# Nanobody design against a DUF3553 domain-containing protein

Target, a DUF3553 domain-containing protein from Chloroflexota: MEAAVTSRLPQPNSTAEPPRPAVRPSEPQFRTGQKVRHAKFGDGVVIESKLTGADEEVAVAFADYGIKKLAASMAKLEVLS

Starting nanobody, numbered sequentially like the target: QVQLVESGGGLVQAGGSLRLSCAASGLAFSTYPAGWFRQAPGKEREFVAAISRSGTPNYADSVKGRFTISRDNSKNTQYLQMNSLKPEDTAVYYCAAFWFTTRKARSADIYWGQGTQVTVSS

Modelled complex:
Amino acid sequence: MEAAVTSRLPQPNSTAEPPRPAVRPSEPQFRTGQKVRHAKFGDGVVIESKLTGADEEVAVAFADYGIKKLAASMAKLEVLS
Amino acid sequence: QVQLVESGGGLVQAGGSLRLSCAASGLAFSTYPAGWFRQAPGKEREFVAAISRSGTPNYADSVKGRFTISRDNSKNTQYLQMNSLKPEDTAVYYCAAFWFTTRKARSADIYWGQGTQVTVSS
Repeated sequence: MEAAVTSRLPQPNSTAEPPRPAVRPSEPQFRTGQKVRHAKFGDGVVIESKLTGADEEVAVAFADYGIKKLAASMAKLEVLS
Repeated sequence: QVQLVESGGGLVQAGGSLRLSCAASGLAFSTYPAGWFRQAPGKEREFVAAISRSGTPNYADSVKGRFTISRDNSKNTQYLQMNSLKPEDTAVYYCAAFWFTTRKARSADIYWGQGTQVTVSS
């Protein structure tokens, strides 16, 4: 985590906060085309990801399991790059 | 080696219909899932529809009930039938194939076509 750079109040809070590289809840952690691995389904490629309130629904194409829609918080998808 | 060639795009009035085609060479749609994505000006590319190897379709919520994905394995071609078109459907539409190597370590990739423009006027 890069915490060295000062946060200018682009973040909305009463106290300034400087952290930079952490993924924020307001954006998906997965994108179309990312290669991923799932312990049960093996390797796959992200088709679509969208925020669903506090979580993220990720559609993934797997070689042997078709297309699965997975909750990011439950699926334990590993990004393989 | 792999080529995906879209056709069928054009200009259509709102409420109209259009059918996109995507012919593949270098891979077989009978073996790999395939799909369609679109990108409107100033927006990120977004998922539209996909069809699994077994023929099971999946759709983005914004197109369910209006668009139908299908495949003809004898022609190695997938189709997107777009009905009840809206100005919001205006975008470049991309054919996609989700293919997987069977080499030492399995991996996955997306192959993209060049895109076909769809413009829906009010």

All structures and binding outcomes here are predictions from modelling, not measurements.

## CDR3 and the target's strands

Q: Trial 1 uses the starting nanobody as the template. Does D109E, in its CDR3, make it less sticky toward the target?

A: No, it is predicted to be equally sticky. D109 only grazes target K35 and V45, and the longer glutamate finds no stable partner. The template stays.

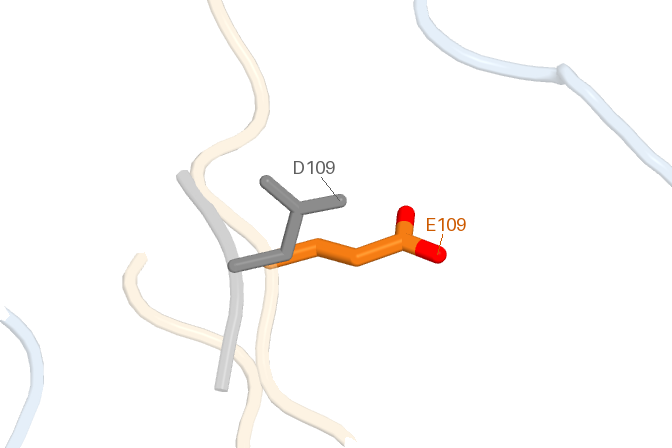
D109E, with the old binder laid onto the new pose and no target residue near enough to draw; close-ups show old side chains gray, new ones orange and target residues blue. Throughout, dashed lines are the polar contacts of just the one model drawn; the text counts only contacts that most of the models share.

Q: In trial 2, do the CDR3 mutations R106L and I110Y improve binding, or are they a liability?

A: They are a predicted liability and are dropped. R106 brushed target D43, and I110 rested against target G33 and V45. The variant has no reliable pose, so crowding by the larger tyrosine is only a guess.

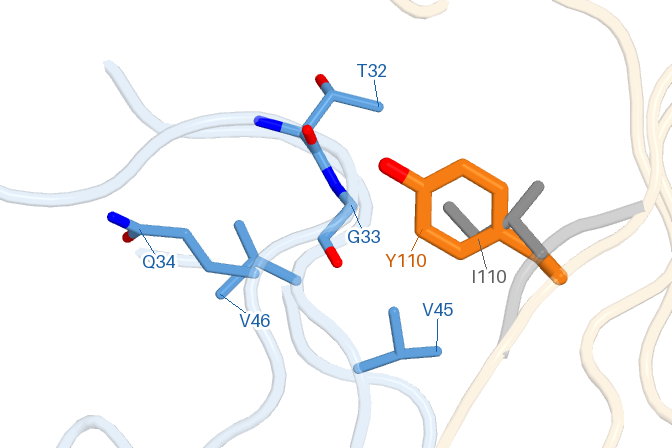
I110Y laid onto the earlier pose, near target T32, G33 and V45.

Q: For trial 3, predict the effect of F98W, F100M, A108R and D109T, all in CDR3, on complex formation.

A: Complex formation is predicted to be essentially unaffected. As the pose shifts, W98 keeps target V45 and I47 but loses A61, while M100 adds target V45 to the phenylalanine's contacts. R108 gives up alanine's faint contacts, and T109 hydrogen-bonds to the target G33 backbone. Gains and losses may cancel, and the template stays.

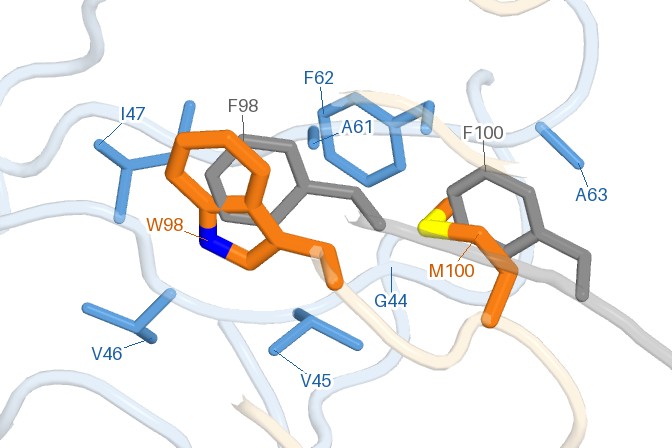
F100M and F98W beside target V45, I47 and A61 to A63.

Q: In trial 4, does S107R in CDR3 make the binder less sticky?

A: No, predicted stickiness is about equal. The pose moves, trading serine's glancing contact with target D43 for arginine's equally faint ones with target K35 and S81. The mutation is not kept.

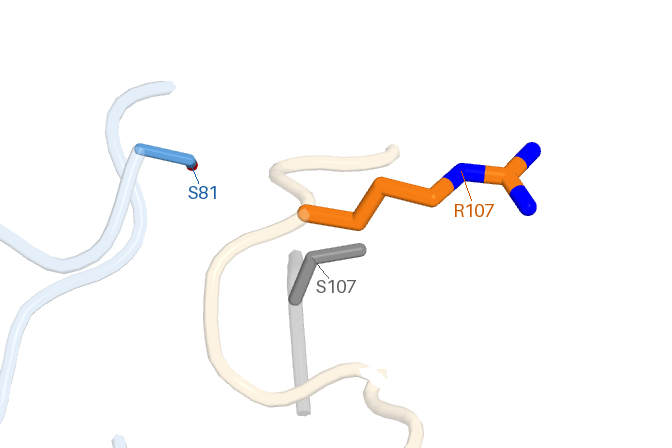
S107R near target S81, with the old binder laid onto the new pose.

## The three loops and the target's surface

Q: Trial 5 combines P33Y in CDR1, N58Y in CDR2, and S107L and I110L in CDR3. Is this an improvement or a liability?

A: Predicted binding improves greatly, and this becomes the template. P33 had no lasting contact, whereas Y33 lies against target A61, G66 and I67 and hydrogen-bonds to the target backbone at F62 and G66. N58 only skimmed target I67 and K69; Y58 covers both, reaches target A59 and hydrogen-bonds to target E48. Binder R103 also gains a salt bridge to target D64.

The leucines make little contact. The tyrosines, each offering a broad ring and a polar tip, probably explain the gain, though no mutation is isolated.

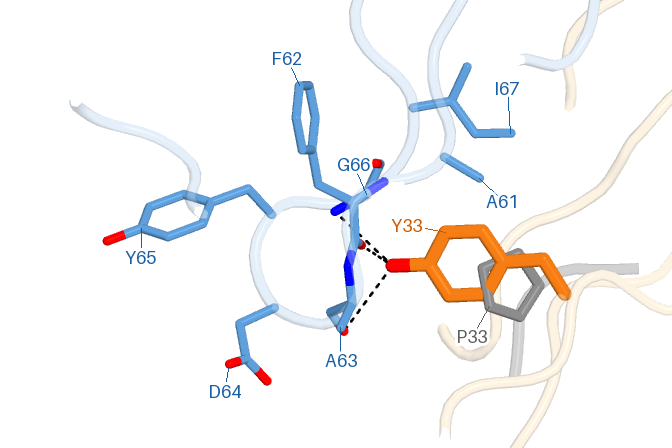
P33Y beside target A61, F62, G66 and I67.

Q: For trial 6, predict how Y58F in CDR2 affects complex formation.

A: The prediction is about unchanged. Phenylalanine loses the hydrogen bond to target E48 but still covers target A59, I67 and K69, suggesting that the ring matters more than the hydroxyl. The template keeps Y58.

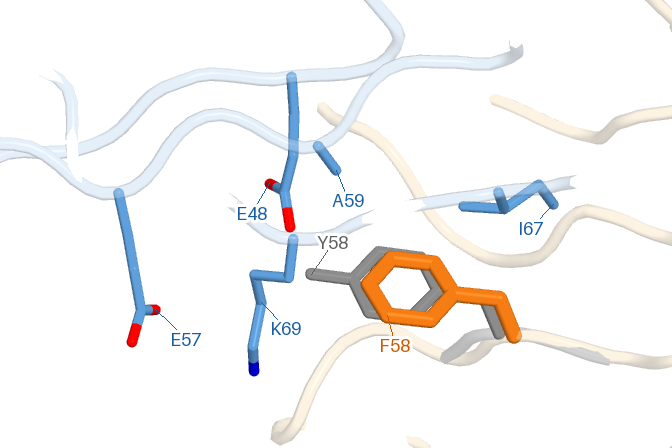
Y58F among target E48, A59, I67 and K69.

Q: In trial 7, does A108P in CDR3 make the binder less sticky?

A: No, it is predicted to be stickier and becomes the template. Alanine's backbone hydrogen bond to target K35 gives way to proline packing against target D43, G44 and V45. Binder L107 now reaches target K35 and L80, and binder R53 replaces R103 as the salt-bridge partner of target D64. Proline's rigid ring may hold the loop in a shape that fits this surface.

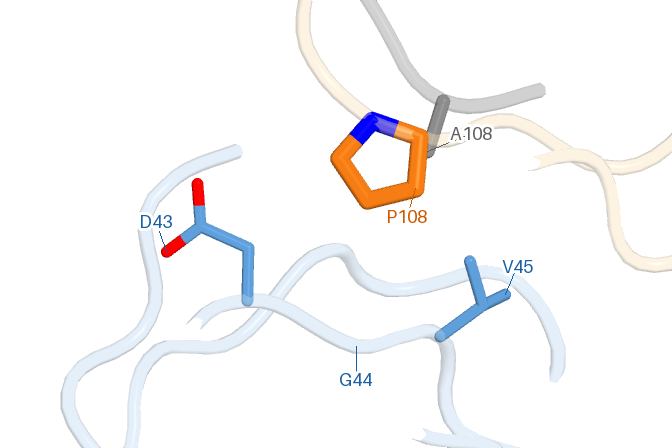
A108P beside target D43, G44 and V45.

Q: Trial 8 tries D109E on this template. Does it help or hurt binding?

A: Neither; it is predicted to be neutral. D109 now forms a salt bridge with target K35, and glutamate preserves it, so either acid seems to serve. D109 stays.

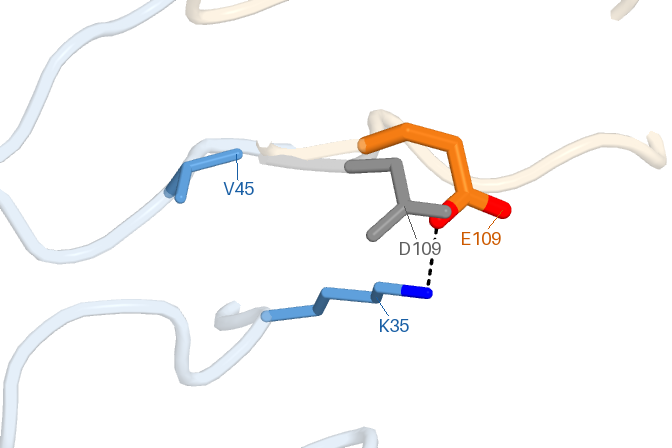
D109E near target K35 and V45.

## CDR1 and neighbouring loops

Q: For trial 9, predict the effect on complex formation of A28P, Y33F and A34L in CDR1, with K104G in CDR3.

A: It is predicted to be strongly disfavoured, so the template stays. F33 retains most of tyrosine's packing but loses its hydrogen bonds to the target backbone at F62, A63 and G66. Binder Y58 also loses its bond to target E48. The other mutated positions have no steady target contact before or after. The missing hydroxyl is a plausible cause, but those mutations could also distort the loops.

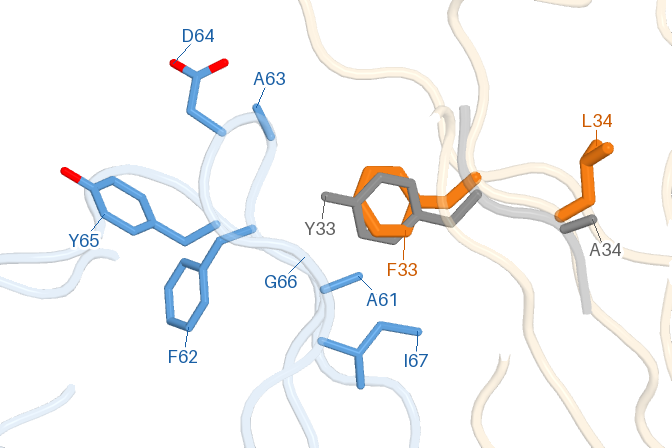
Y33F and A34L, with target A61 through I67.

Q: In trial 10, do A34P in CDR1 and R106K in CDR3 make the binder less sticky?

A: No, it is predicted to be stickier, and both enter the template. Neither position holds onto the target before or after, and the only addition is binder Y58 reaching target I47. Proline might steady the adjacent Y33, but the contacts do not explain the gain.

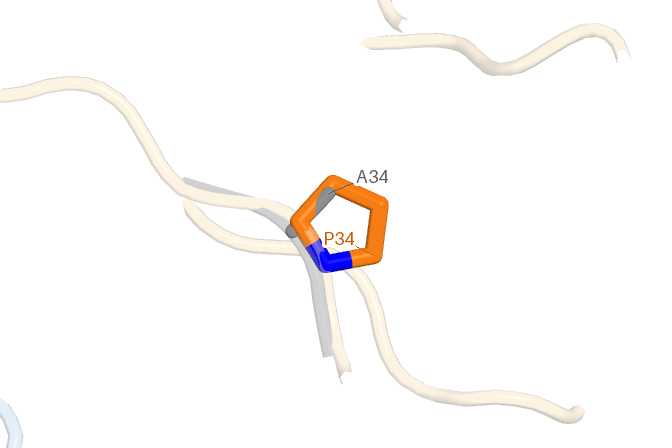
A34P, with no target residue near enough to draw.

## CDR2 and CDR3

Q: In trial 11, are S52N in CDR2 and D109E in CDR3 an improvement or a liability?

A: They are a predicted liability and are dropped. S52 sat against target I67, whereas the larger asparagine only grazes target G66, and binder Y58 loses target I47. E109 keeps the salt bridge to target K35. Since D109E alone was neutral on earlier templates, S52N is the likelier cause.

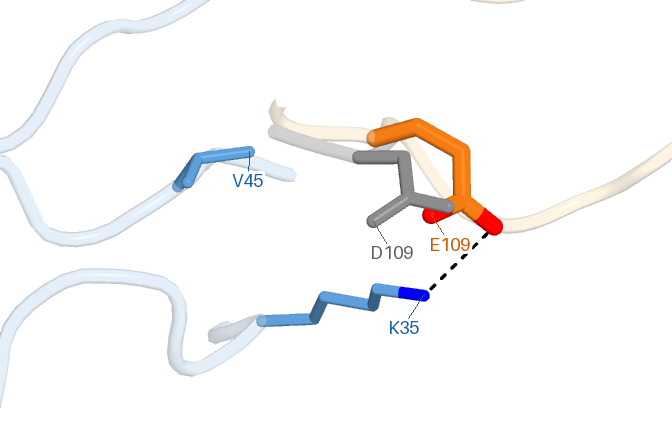
D109E beside target K35 and V45.

Q: For trial 12, predict how I51L and R53I in CDR2, with L107R and L110R in CDR3, affect complex formation.

A: It is predicted to be strongly disfavoured, and none is kept. I51 brushed target I67, R53 hydrogen-bonded to the target A63 backbone, L107 lay against target K35 and L80, and L110 against target G33. Added positive charge near target K35 may be unwelcome, although R107 was tolerated in trial 4. With no dependable pose, the cause stays uncertain.

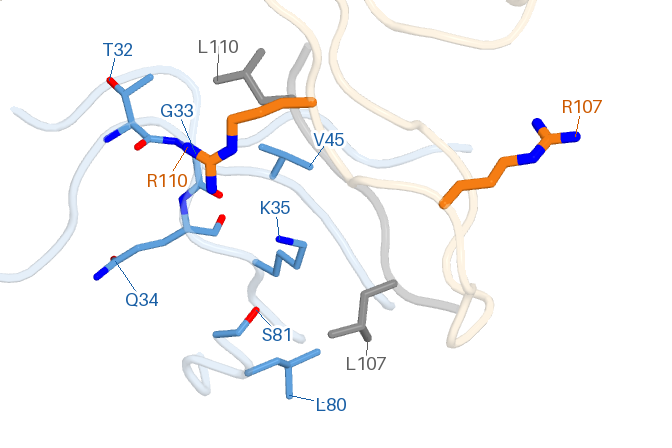
L110R and L107R laid onto the earlier pose, near target G33, K35 and L80.

Q: In trial 13, do F98Y and L110I in CDR3 make the binder less sticky?

A: Yes, it is predicted to be much less sticky, so the template stays. Y98 keeps target V45 and I47 but loses A61, while I110 adds target V45 to its contact with G33. A hydroxyl may suit this greasy patch poorly. Losing A61 is probably not the whole explanation, since W98 also lost it in the neutral trial 3.

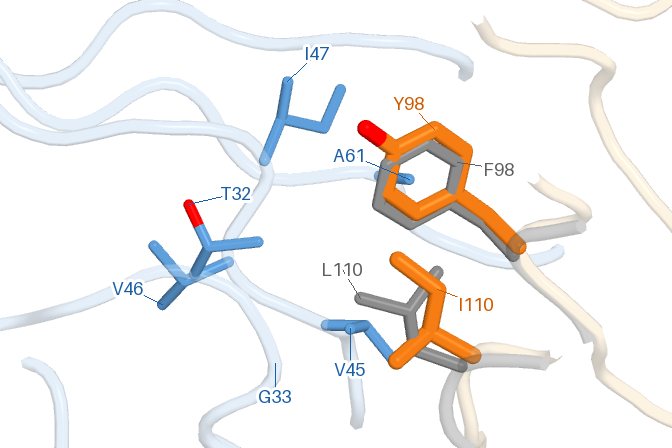
F98Y and L110I near target G33, V45, I47 and A61.

## Loop contacts from target G33 to I67

Q: In trial 14, does Y33F in CDR1, with T102P, R103G and L107P in CDR3, help or hurt binding?

A: The set is predicted to hurt and is dropped. F33 again packs without tyrosine's hydrogen bonds. P107 loses leucine's contact with target L80 and only skims target K35, while binder positions 102 and 103 stay unengaged. This second setback with F33 points toward the hydroxyl without isolating it.

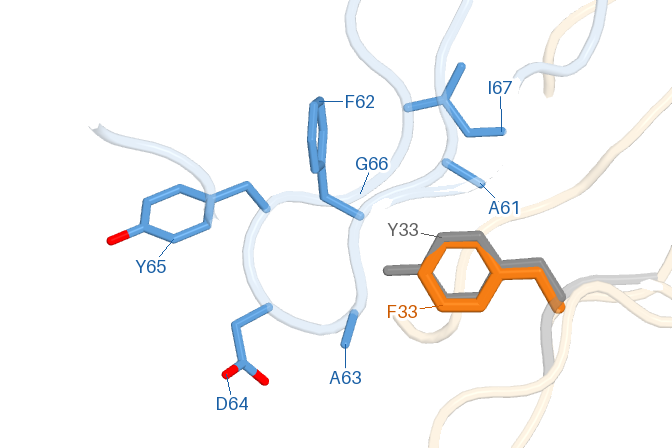
Y33F beside target F62, A63, G66 and I67.

Q: For trial 15, predict the effect of A50E in CDR2 and L110I in CDR3 on complex formation.

A: It is predicted to be strongly disfavoured, and neither is kept. A50 lightly touched target I47 and I67. Glutamate presses against I67, and binder Y33 loses contact with target A61 and F62, plus its bond to target G66. A bulky charge on this nonpolar surface may dislodge the tyrosine. However, I110, which moves from target G33 to V45, also featured in trial 13 and may share the blame.

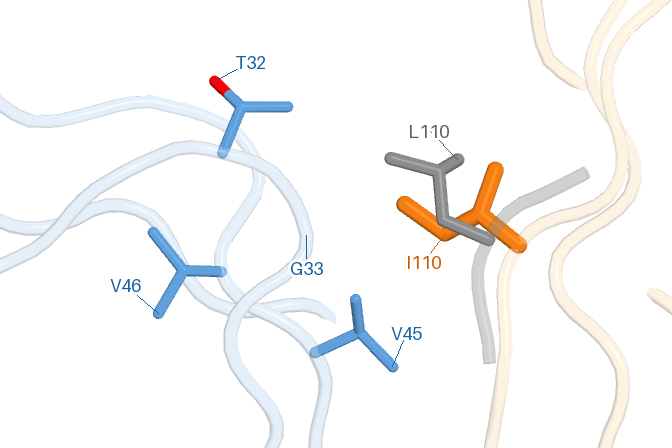
L110I near target G33 and V45.

Q: In trial 16, does R53Y in CDR2, with F100V, P108Q and D109Y in CDR3, make the binder less sticky?

A: Yes, far less sticky by prediction, so the template stays. Y53 loses the bond to the target A63 backbone, V100 leaves target A61 to A63, and Q108 leaves target D43 to V45. Y109 trades the salt bridge to target K35 for contact with V45. The pose shifts and binder W99 moves onto target D43 to V45, apparently without compensating.

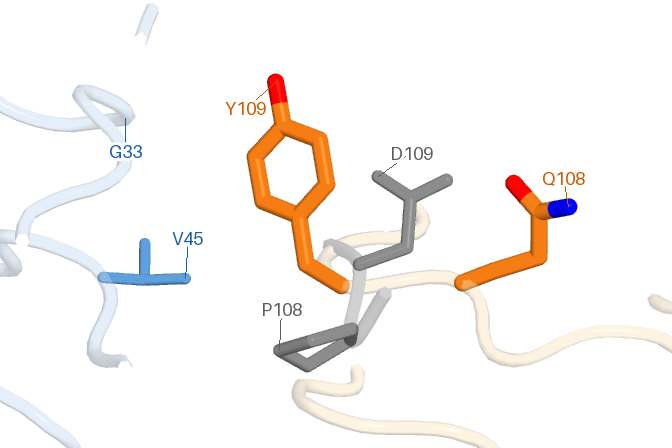
D109Y and P108Q near target G33 and V45, with the old binder laid onto the new pose.

Q: In trial 17, is P108A in CDR3 an improvement or a liability?

A: It is a predicted liability, so P108 stays. Alanine regains its backbone bond to target K35 but gives up target D43, G44 and V45, and binder L107 and D109 lose packing too. Mirroring trial 7, this supports the idea that proline positions its neighbours.

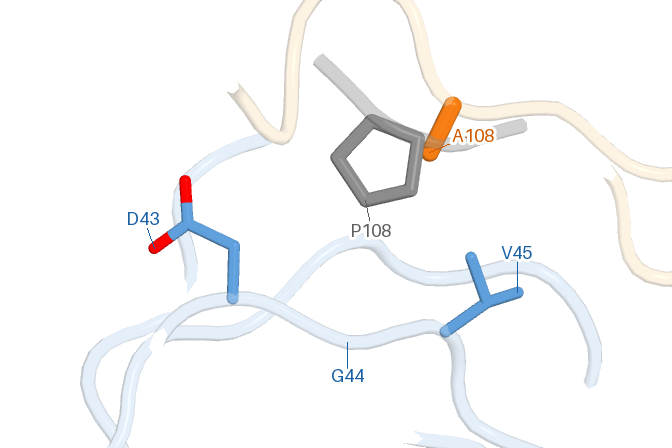
P108A beside target D43, G44 and V45.

## What the target wants

The best design comes from trial 10 and carries P33Y, A34P, N58Y, R106K, S107L, A108P and I110L. Its modelled interface is confident, and its predicted binding is far better than the starting nanobody's.

Final sequence: QVQLVESGGGLVQAGGSLRLSCAASGLAFSTYYPGWFRQAPGKEREFVAAISRSGTPYYADSVKGRFTISRDNSKNTQYLQMNSLKPEDTAVYYCAAFWFTTRKAKLPDLYWGQGTQVTVSS

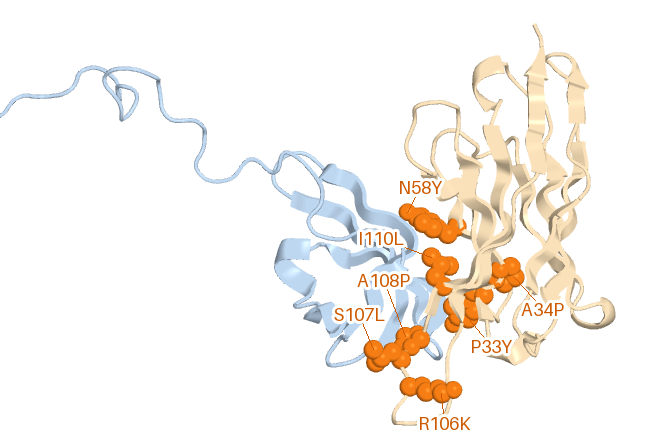
The final complex, with the target pale blue, the binder pale orange and side chains that differ from the start as orange spheres.

The predictions favor aromatic rings over the target's V45, I47 and A59 to I67 surface. Binder position 33 appears to need tyrosine, which both packs and bonds to exposed target backbone, while 58 accepts tyrosine or phenylalanine. Binder F98 and F100 supply nonpolar cover, and the small S52 fits against target I67.

Along CDR3, the best-supported choice is proline at 108, flanked by L107 and an acid at 109 facing target K35. The binder's framework contributes throughout: F37 and W112 on target T32, F47 on target I47 and E48, and D61 paired with target K50.

The predictions argue against removing P108 and, less certainly because the mutations came in groups, against losing the Y33 hydroxyl, enlarging binder residues 50 or 52, adding a hydroxyl at 98, or replacing L110.